The surface that the binder covers on this target, a ChsH2 C-terminal OB-fold domain-containing protein from Actinomycetota, is a run of largely nonpolar strands, flanked by helices and loops and edged with arginines. The binder, an 85-residue minibinder, lays a helix and several strands against it.

Target sequence: MEVTRQVQGTWDLSTFKFRIEGAGINNMLKEMKEAKLLGNRCHQCGTVYLPANFYCRKCHIAIHEPAEISDHGEVMSYTIGYADVRGNPLDEPRVSLMVKLDGSDTWIMGAGEDMKPEDVHIGMRVKIKWAEQRVGNLQDMESFIPE

Starting binder: GLEIEIYIEIEDDGKNKLILISIKVEKDDDDDDDDDFELILAAIMLFLYDLADDNRGDPDQKWFIFMDPDIDEDELEMDIIIFIF

The structures here are computed rather than measured, so read every effect on binding as a prediction. Each round makes one or more swaps in the current lead, the best binder so far.

## Round 1

Should the S22K variant bind the target worse than the starting design?

Prediction: Yes, far worse. On the binder's second strand, S22 only grazes target L13, whereas lysine reaches target W11. Meanwhile, binder L48 loses target M109 and binder F83 loses target I25. In this setting, accommodating the longer side chain may cost nonpolar packing elsewhere.

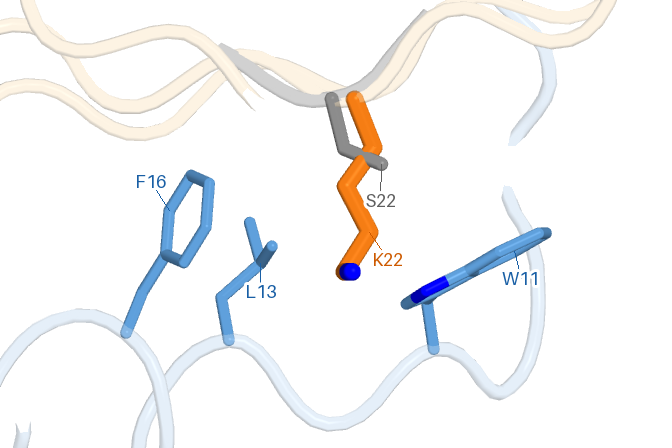
S22K beside target W11, L13 and F16, with the old side chain gray, the new one orange and target residues blue. Dashes in these pictures mark polar contacts in a single prediction; the text follows the consensus of the predictions, so the two can differ.

## Round 2

Can M45I be regarded as beneficial for engaging the target?

Prediction: Yes, it is beneficial. From the binder's helix, M45 lies against target S77, Y78, T79, S96, L97, M98 and M109. Isoleucine keeps all but S96 and L97, and binder I44 and M78 both gain contact with target M98. A compact, branched side chain may let its neighbors settle closer. This variant becomes the current lead.

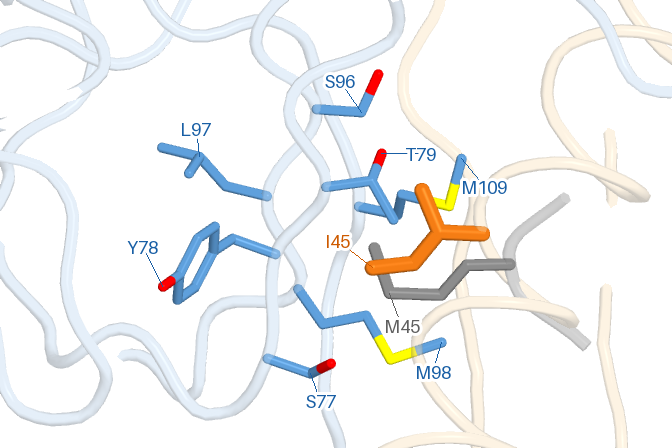
M45I with target S77, Y78, T79, M98 and M109.

## Round 3

True or false: compared with the current lead, L20F changes binding very little.

Prediction: False; binding deteriorates. Either side chain at this second-strand position touches target F16 and I20, so the ring finds no new partner. Binder Y7 and S22 pick up target W11, but binder I81 loses target P51, suggesting that the extra bulk disturbs nearby packing here.

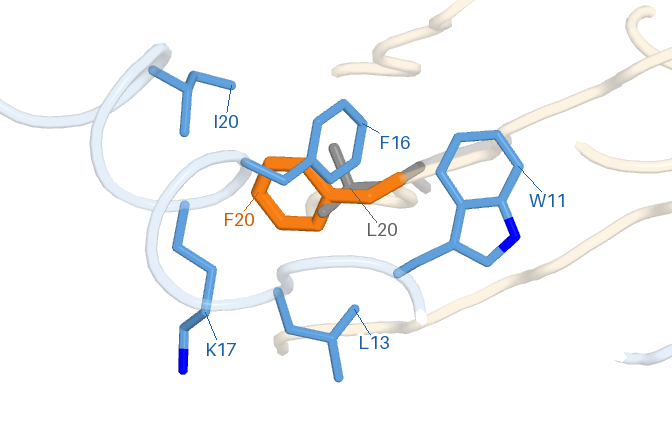
L20F near target F16, K17 and I20.

## Round 4

In deciding what to keep, should we expect L46D to bind worse than the current lead?

Prediction: No, about the same. Helix residue L46 rests on target T79. Aspartate keeps that contact, hydrogen-bonds to it and forms a salt bridge with target R94. The cost of stripping water from a charge, plus losses such as the bridge from binder K62 to target E113, may cancel the gain. The lead is unchanged.

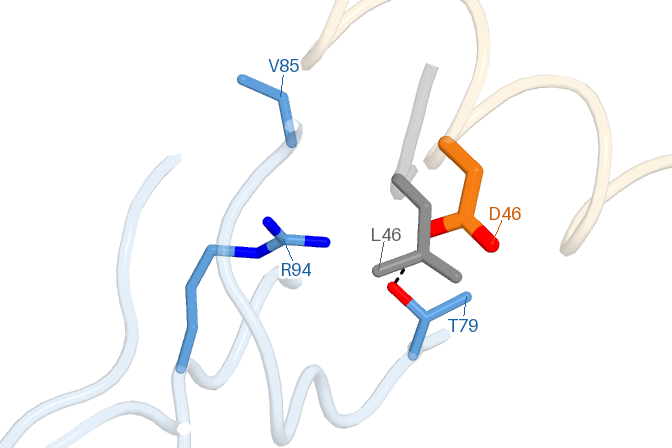
L46D with target T79, V85 and R94.

## Round 5

Are L41D, F66Y, D68T and F85W together beneficial for engaging the target?

Prediction: No, they are severely detrimental, and the binder cannot be placed reliably. In the lead, L41 covers target M98 and W107, F66 sits among target M28, L50, P51, I108 and L138, D68 pairs with target R57, and F85 touches target L138. Adding polarity at greasy sites while removing a salt bridge is a plausible cause, though no swap is isolated.

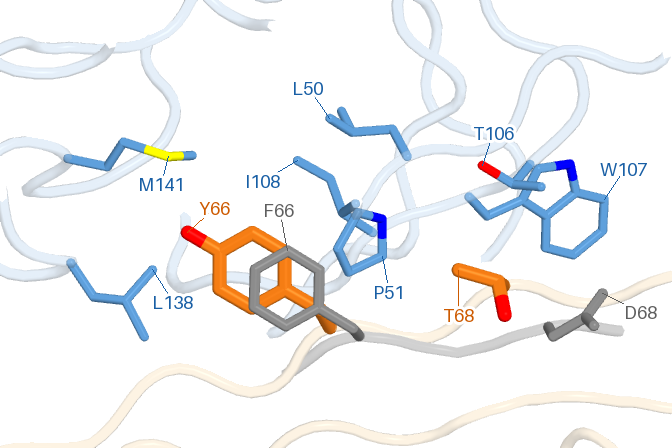
F66Y and D68T with target L50, P51, T106, I108 and L138.

## Round 6

True or false: Q61N makes little difference to binding.

Prediction: True. This binder loop position only brushes target Q139 with either amide side chain, so shortening it probably gives up little. The swap is not kept.

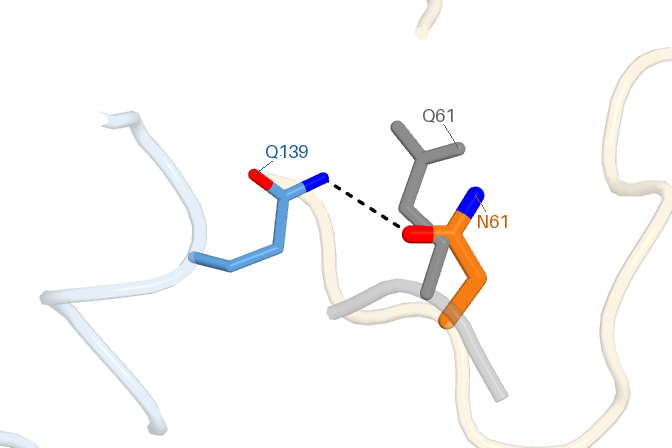
Q61N beside target Q139.

## Round 7

Should the M67V variant bind worse than the current lead?

Prediction: Yes, worse. On the binder's third strand, M67 makes a backbone hydrogen bond with target W107 and lies against M98, W107 and M109. Valine retains only the interactions with W107, and binder L41 and I44 also lose target M98. Methionine's reach seems to hold this nonpolar cluster together.

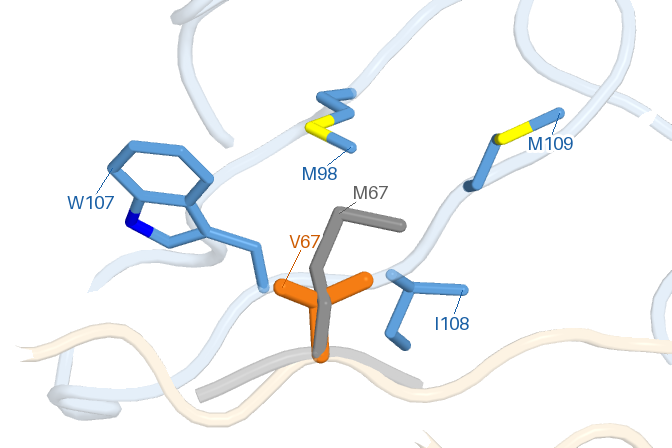
M67V with target M98, W107, I108 and M109.

## Round 8

Can the combination of A42L, I44V, Y49L and Q61N be considered helpful?

Prediction: No, it is highly detrimental, leaving no trustworthy bound arrangement. In the lead's helix, A42 skims target S77, Y78 and T79, I44 meets target M98, and Y49 leans on target R94. Since Q61N alone is neutral, suspicion falls on the helix swaps, which may crowd one spot while thinning others.

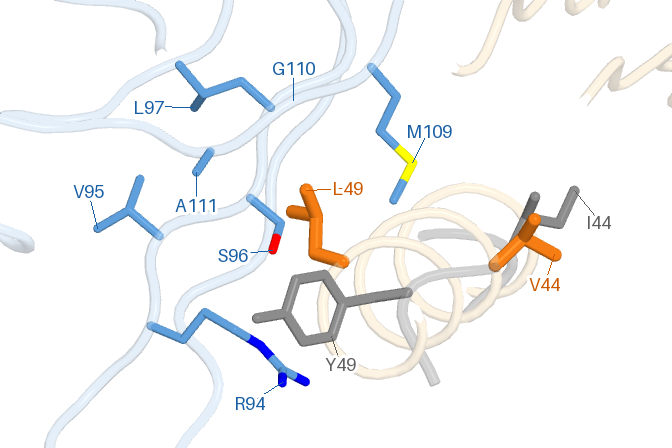
Y49L and I44V, laid onto the earlier design's pose, near target R94, S96 and M109.

## Round 9

True or false: F47L leaves binding nearly unchanged.

Prediction: False; binding weakens. Neither side chain at this position in the binder's helix touches the target consistently, so the contacts do not explain the result.

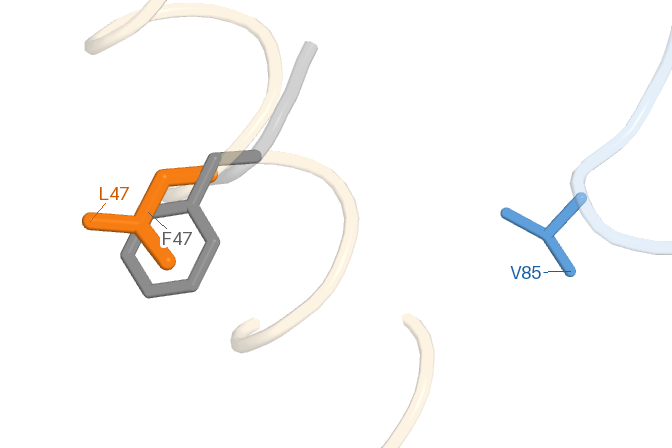
F47L with target V85.

## Round 10

Should a variant carrying L20F, S22K and M67V bind worse than the current lead?

Prediction: Yes, it should bind worse. Binder F20 adds target K17 to its partners and K22 reaches target D12, but V67 gives up target M109. Binder L41 and I44 again lose target M98, echoing round 7. Each swap is unfavorable alone, so the blame cannot be apportioned.

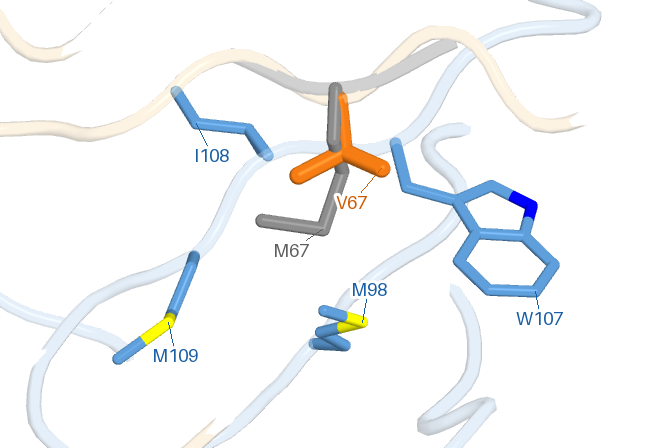
M67V among target M98, W107, I108 and M109.

## Round 11

Can N16F, L20F, S22K and L46D together be regarded as beneficial?

Prediction: Yes, they are beneficial. Binder loop residue N16 has no stable partner, but phenylalanine there reaches target L138. Binder F20 keeps target F16 and I20, K22 lies against target W11, and D46 hydrogen-bonds to target T79.

Alone, L20F and S22K hurt and L46D is neutral. The new nonpolar contact at L138 is therefore a tempting explanation, but N16F is not tested separately, and the swaps may depend on one another. All four pass into the new lead.

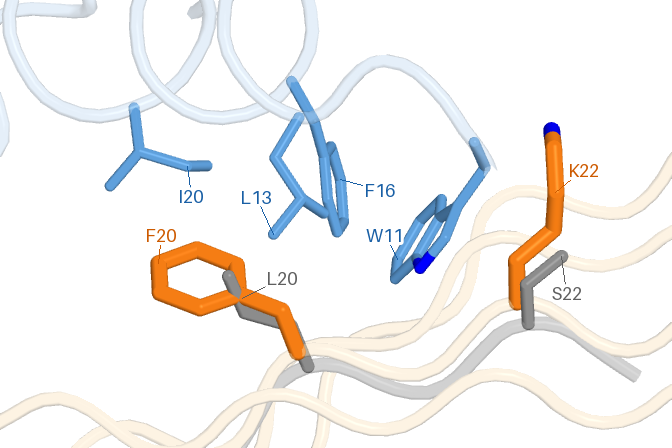
L20F and S22K with target W11, L13, F16 and I20.

## Round 12

True or false: relative to the current lead, I80D hardly alters binding.

Prediction: False; binding declines. On the fourth strand, I80 just grazes target F16, while aspartate forms a salt bridge with target R19. Other bridges appear too, but binder F16 loses target L138 and binder D70 loses its packing against target R57. New charge pairs apparently do not repay the lost packing.

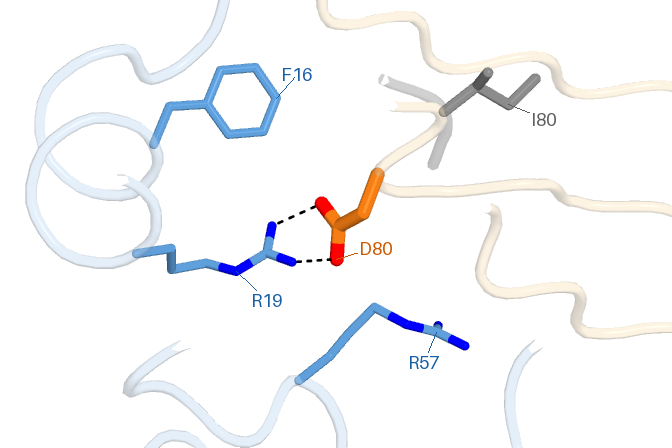
I80D near target F16, R19 and R57.

## Round 13

Would Y7H, K22M, D68N and D79A together be expected to weaken binding?

Prediction: Yes, greatly. Binder positions 7 and 22 leave target W11, with H7 moving to target L13 and M22 to target F16 and F18. N68 hydrogen-bonds to target R57 and T106 but lacks aspartate's salt bridges to R19 and R57, and A79 cannot pair with R19 either. The whole binder shifts, perhaps partly because those acids help to orient it.

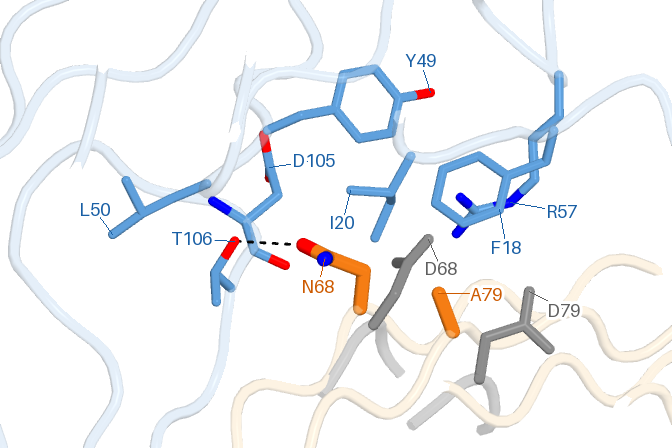
D68N and D79A with target F18, Y49, R57 and T106.

## Round 14

Is the set L48M, F64E, M67Q and I80L good for engaging the target?

Prediction: No, it is strongly detrimental, and no dependable complex emerges. In the lead, L48 touches target M109, F64 covers target I108 and M141, and M67 lies in the cluster around target W107, while I80 hardly reaches the target. Charge and polarity on the third strand probably suit this oily surface poorly, although the swaps are not separated.

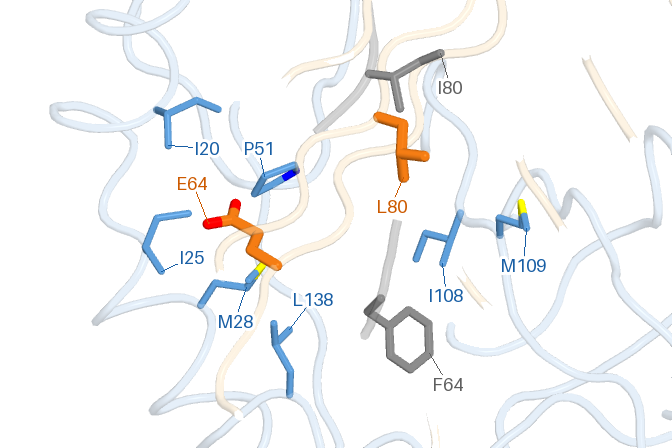
F64E and I80L, laid onto the earlier design's pose, with target I20, P51, I108 and L138.

## Round 15

True or false: E9L, I21E, M78A and I80M together change binding very little.

Prediction: False; binding deteriorates sharply, and the binder's placement becomes uncertain. The swaps remove the acid that pairs with target K17 and the methionine that rests on target M98 and W107. Binder I21 and I80 make only glancing contact, though a charge at 21 might unsettle the binder's own fold. Any of these could contribute.

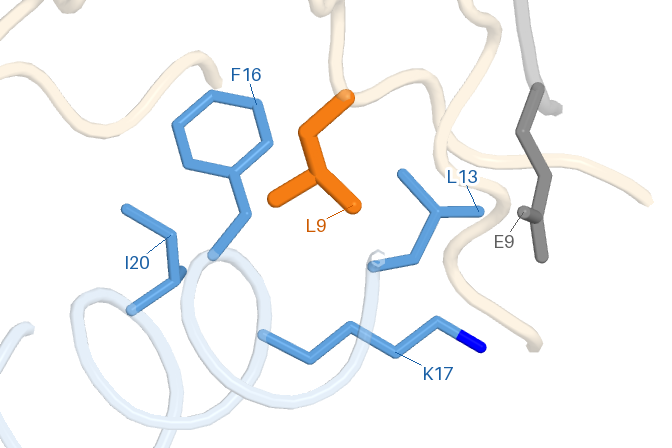
E9L, laid onto the earlier design's pose, near target L13, F16 and K17.

## Round 16

Should the variant with I8L, I45E and L48V bind worse than the current lead?

Prediction: Yes, much worse. Binder E45 hydrogen-bonds to target S77 and still meets M98, but loses isoleucine's contacts with Y78, T79 and M109. The shorter V48 scarcely reaches target M109, position 8 has little contact either way, and the binder shifts. A hydrogen bond seems a poor trade for the helix's nonpolar fit.

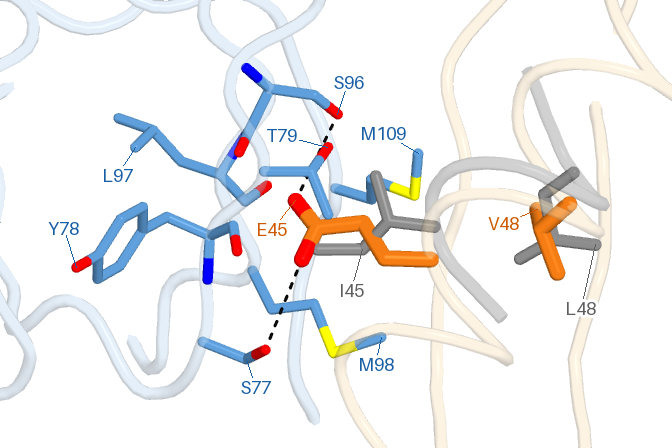
I45E and L48V with target S77, Y78, T79, M98 and M109.

## Round 17

Can I4Y be counted as beneficial?

Prediction: No, it is inconsequential. On the binder's first strand, I4 shares a backbone hydrogen bond with target R5. Tyrosine instead rests against target V3 and T4, apparently an even exchange. The lead keeps I4.

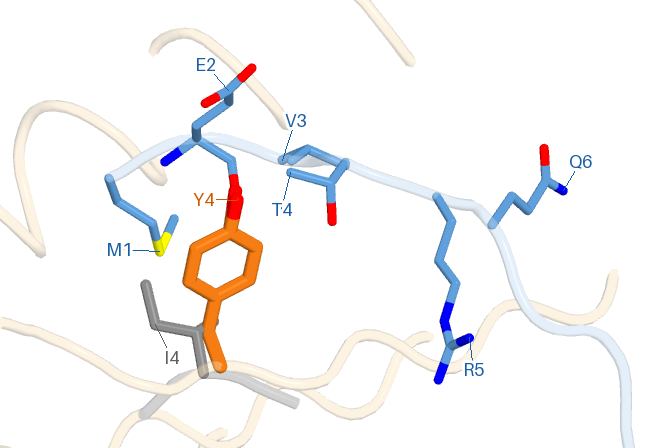
I4Y beside target V3, T4 and R5.

## Round 18

True or false: E38W has little effect on binding.

Prediction: False; binding falls steeply. Helix residue E38 touches target I122, and tryptophan adds target S77 and Y78. However, binder D68 and D79 both lose their salt bridges to target R19, and binder E9 loses target L13. The large ring may gain local contact by straining the fit elsewhere.

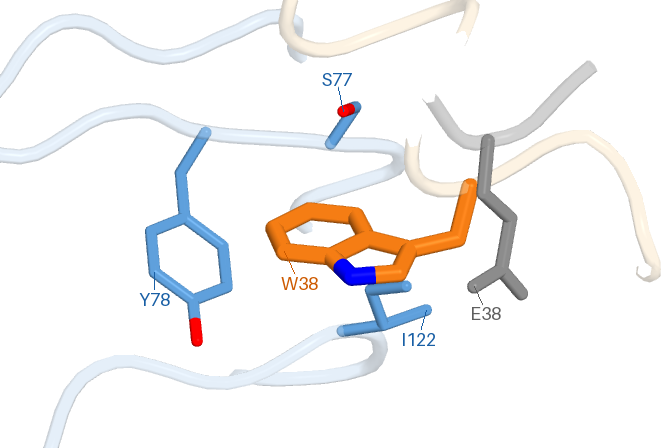
E38W with target S77, Y78 and I122.

## Round 19

Should we expect A42P, F64L and F85Q together to bind worse than the current lead?

Prediction: No, the variant should bind better. In the helix, P42 skims the same target strand as alanine. On the third strand, L64 stays nonpolar, keeping target M141 and trading I108 for L138. At the binder's end, Q85 still touches target L138 and now hydrogen-bonds to its backbone. A better fit around L138 may explain the gain, but no single swap can be credited. All three are kept.

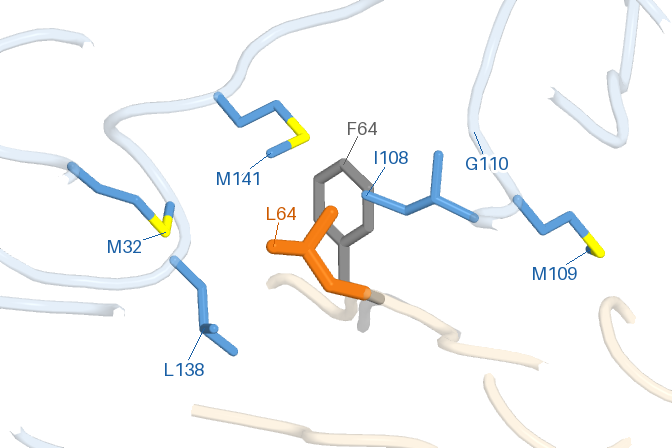
F64L with target I108, L138 and M141.

## What the target wants

The best design carries N16F, L20F, S22K, A42P, M45I, L46D, F64L and F85Q. It is predicted to bind far better than the start, and its interface is modeled with confidence.

Final binder: GLEIEIYIEIEDDGKFKLIFIKIKVEKDDDDDDDDDFELILPAIIDFLYDLADDNRGDPDQKWLIFMDPDIDEDELEMDIIIFIQ

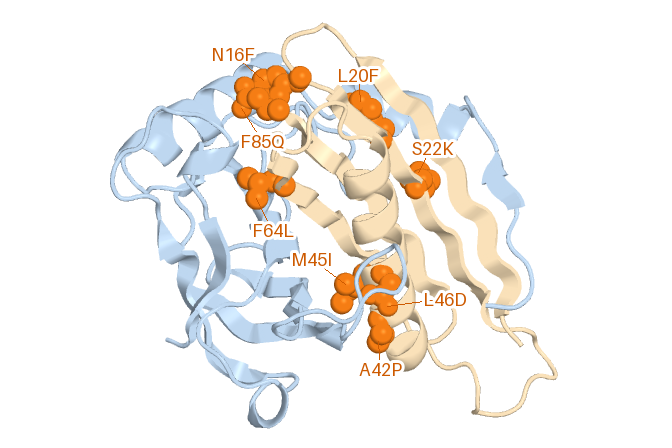
The final complex, with the target pale blue, the binder pale orange and side chains that differ from the start as orange spheres.

The predictions favor a binder whose third strand pairs with the target's backbone, I65 with target M109 and M67 with target W107. Around that pairing they favor nonpolar side chains: methionine over valine at 67, F66 against target L50, P51 and I108, and a helix face of L41, I44, I45 and L48 over target M98 and M109. At 45, isoleucine does better than methionine.

Around target L138, the favored design places binder F16, L64, F83 and the hydrogen-bonding Q85, although the swaps there are supported only in combinations. At the rim it uses acids, with binder D68, D70 and D79 facing target R19 or R57, and binder E9 and E11 facing target K17.

The predictions disfavor combinations that put charge at binder positions 41, 45 or 64 or remove the rim acids, as well as tryptophan at 38 and leucine at 47. An extra salt bridge does not by itself improve predicted binding, and a swap that hurts alone can still belong to a better combination.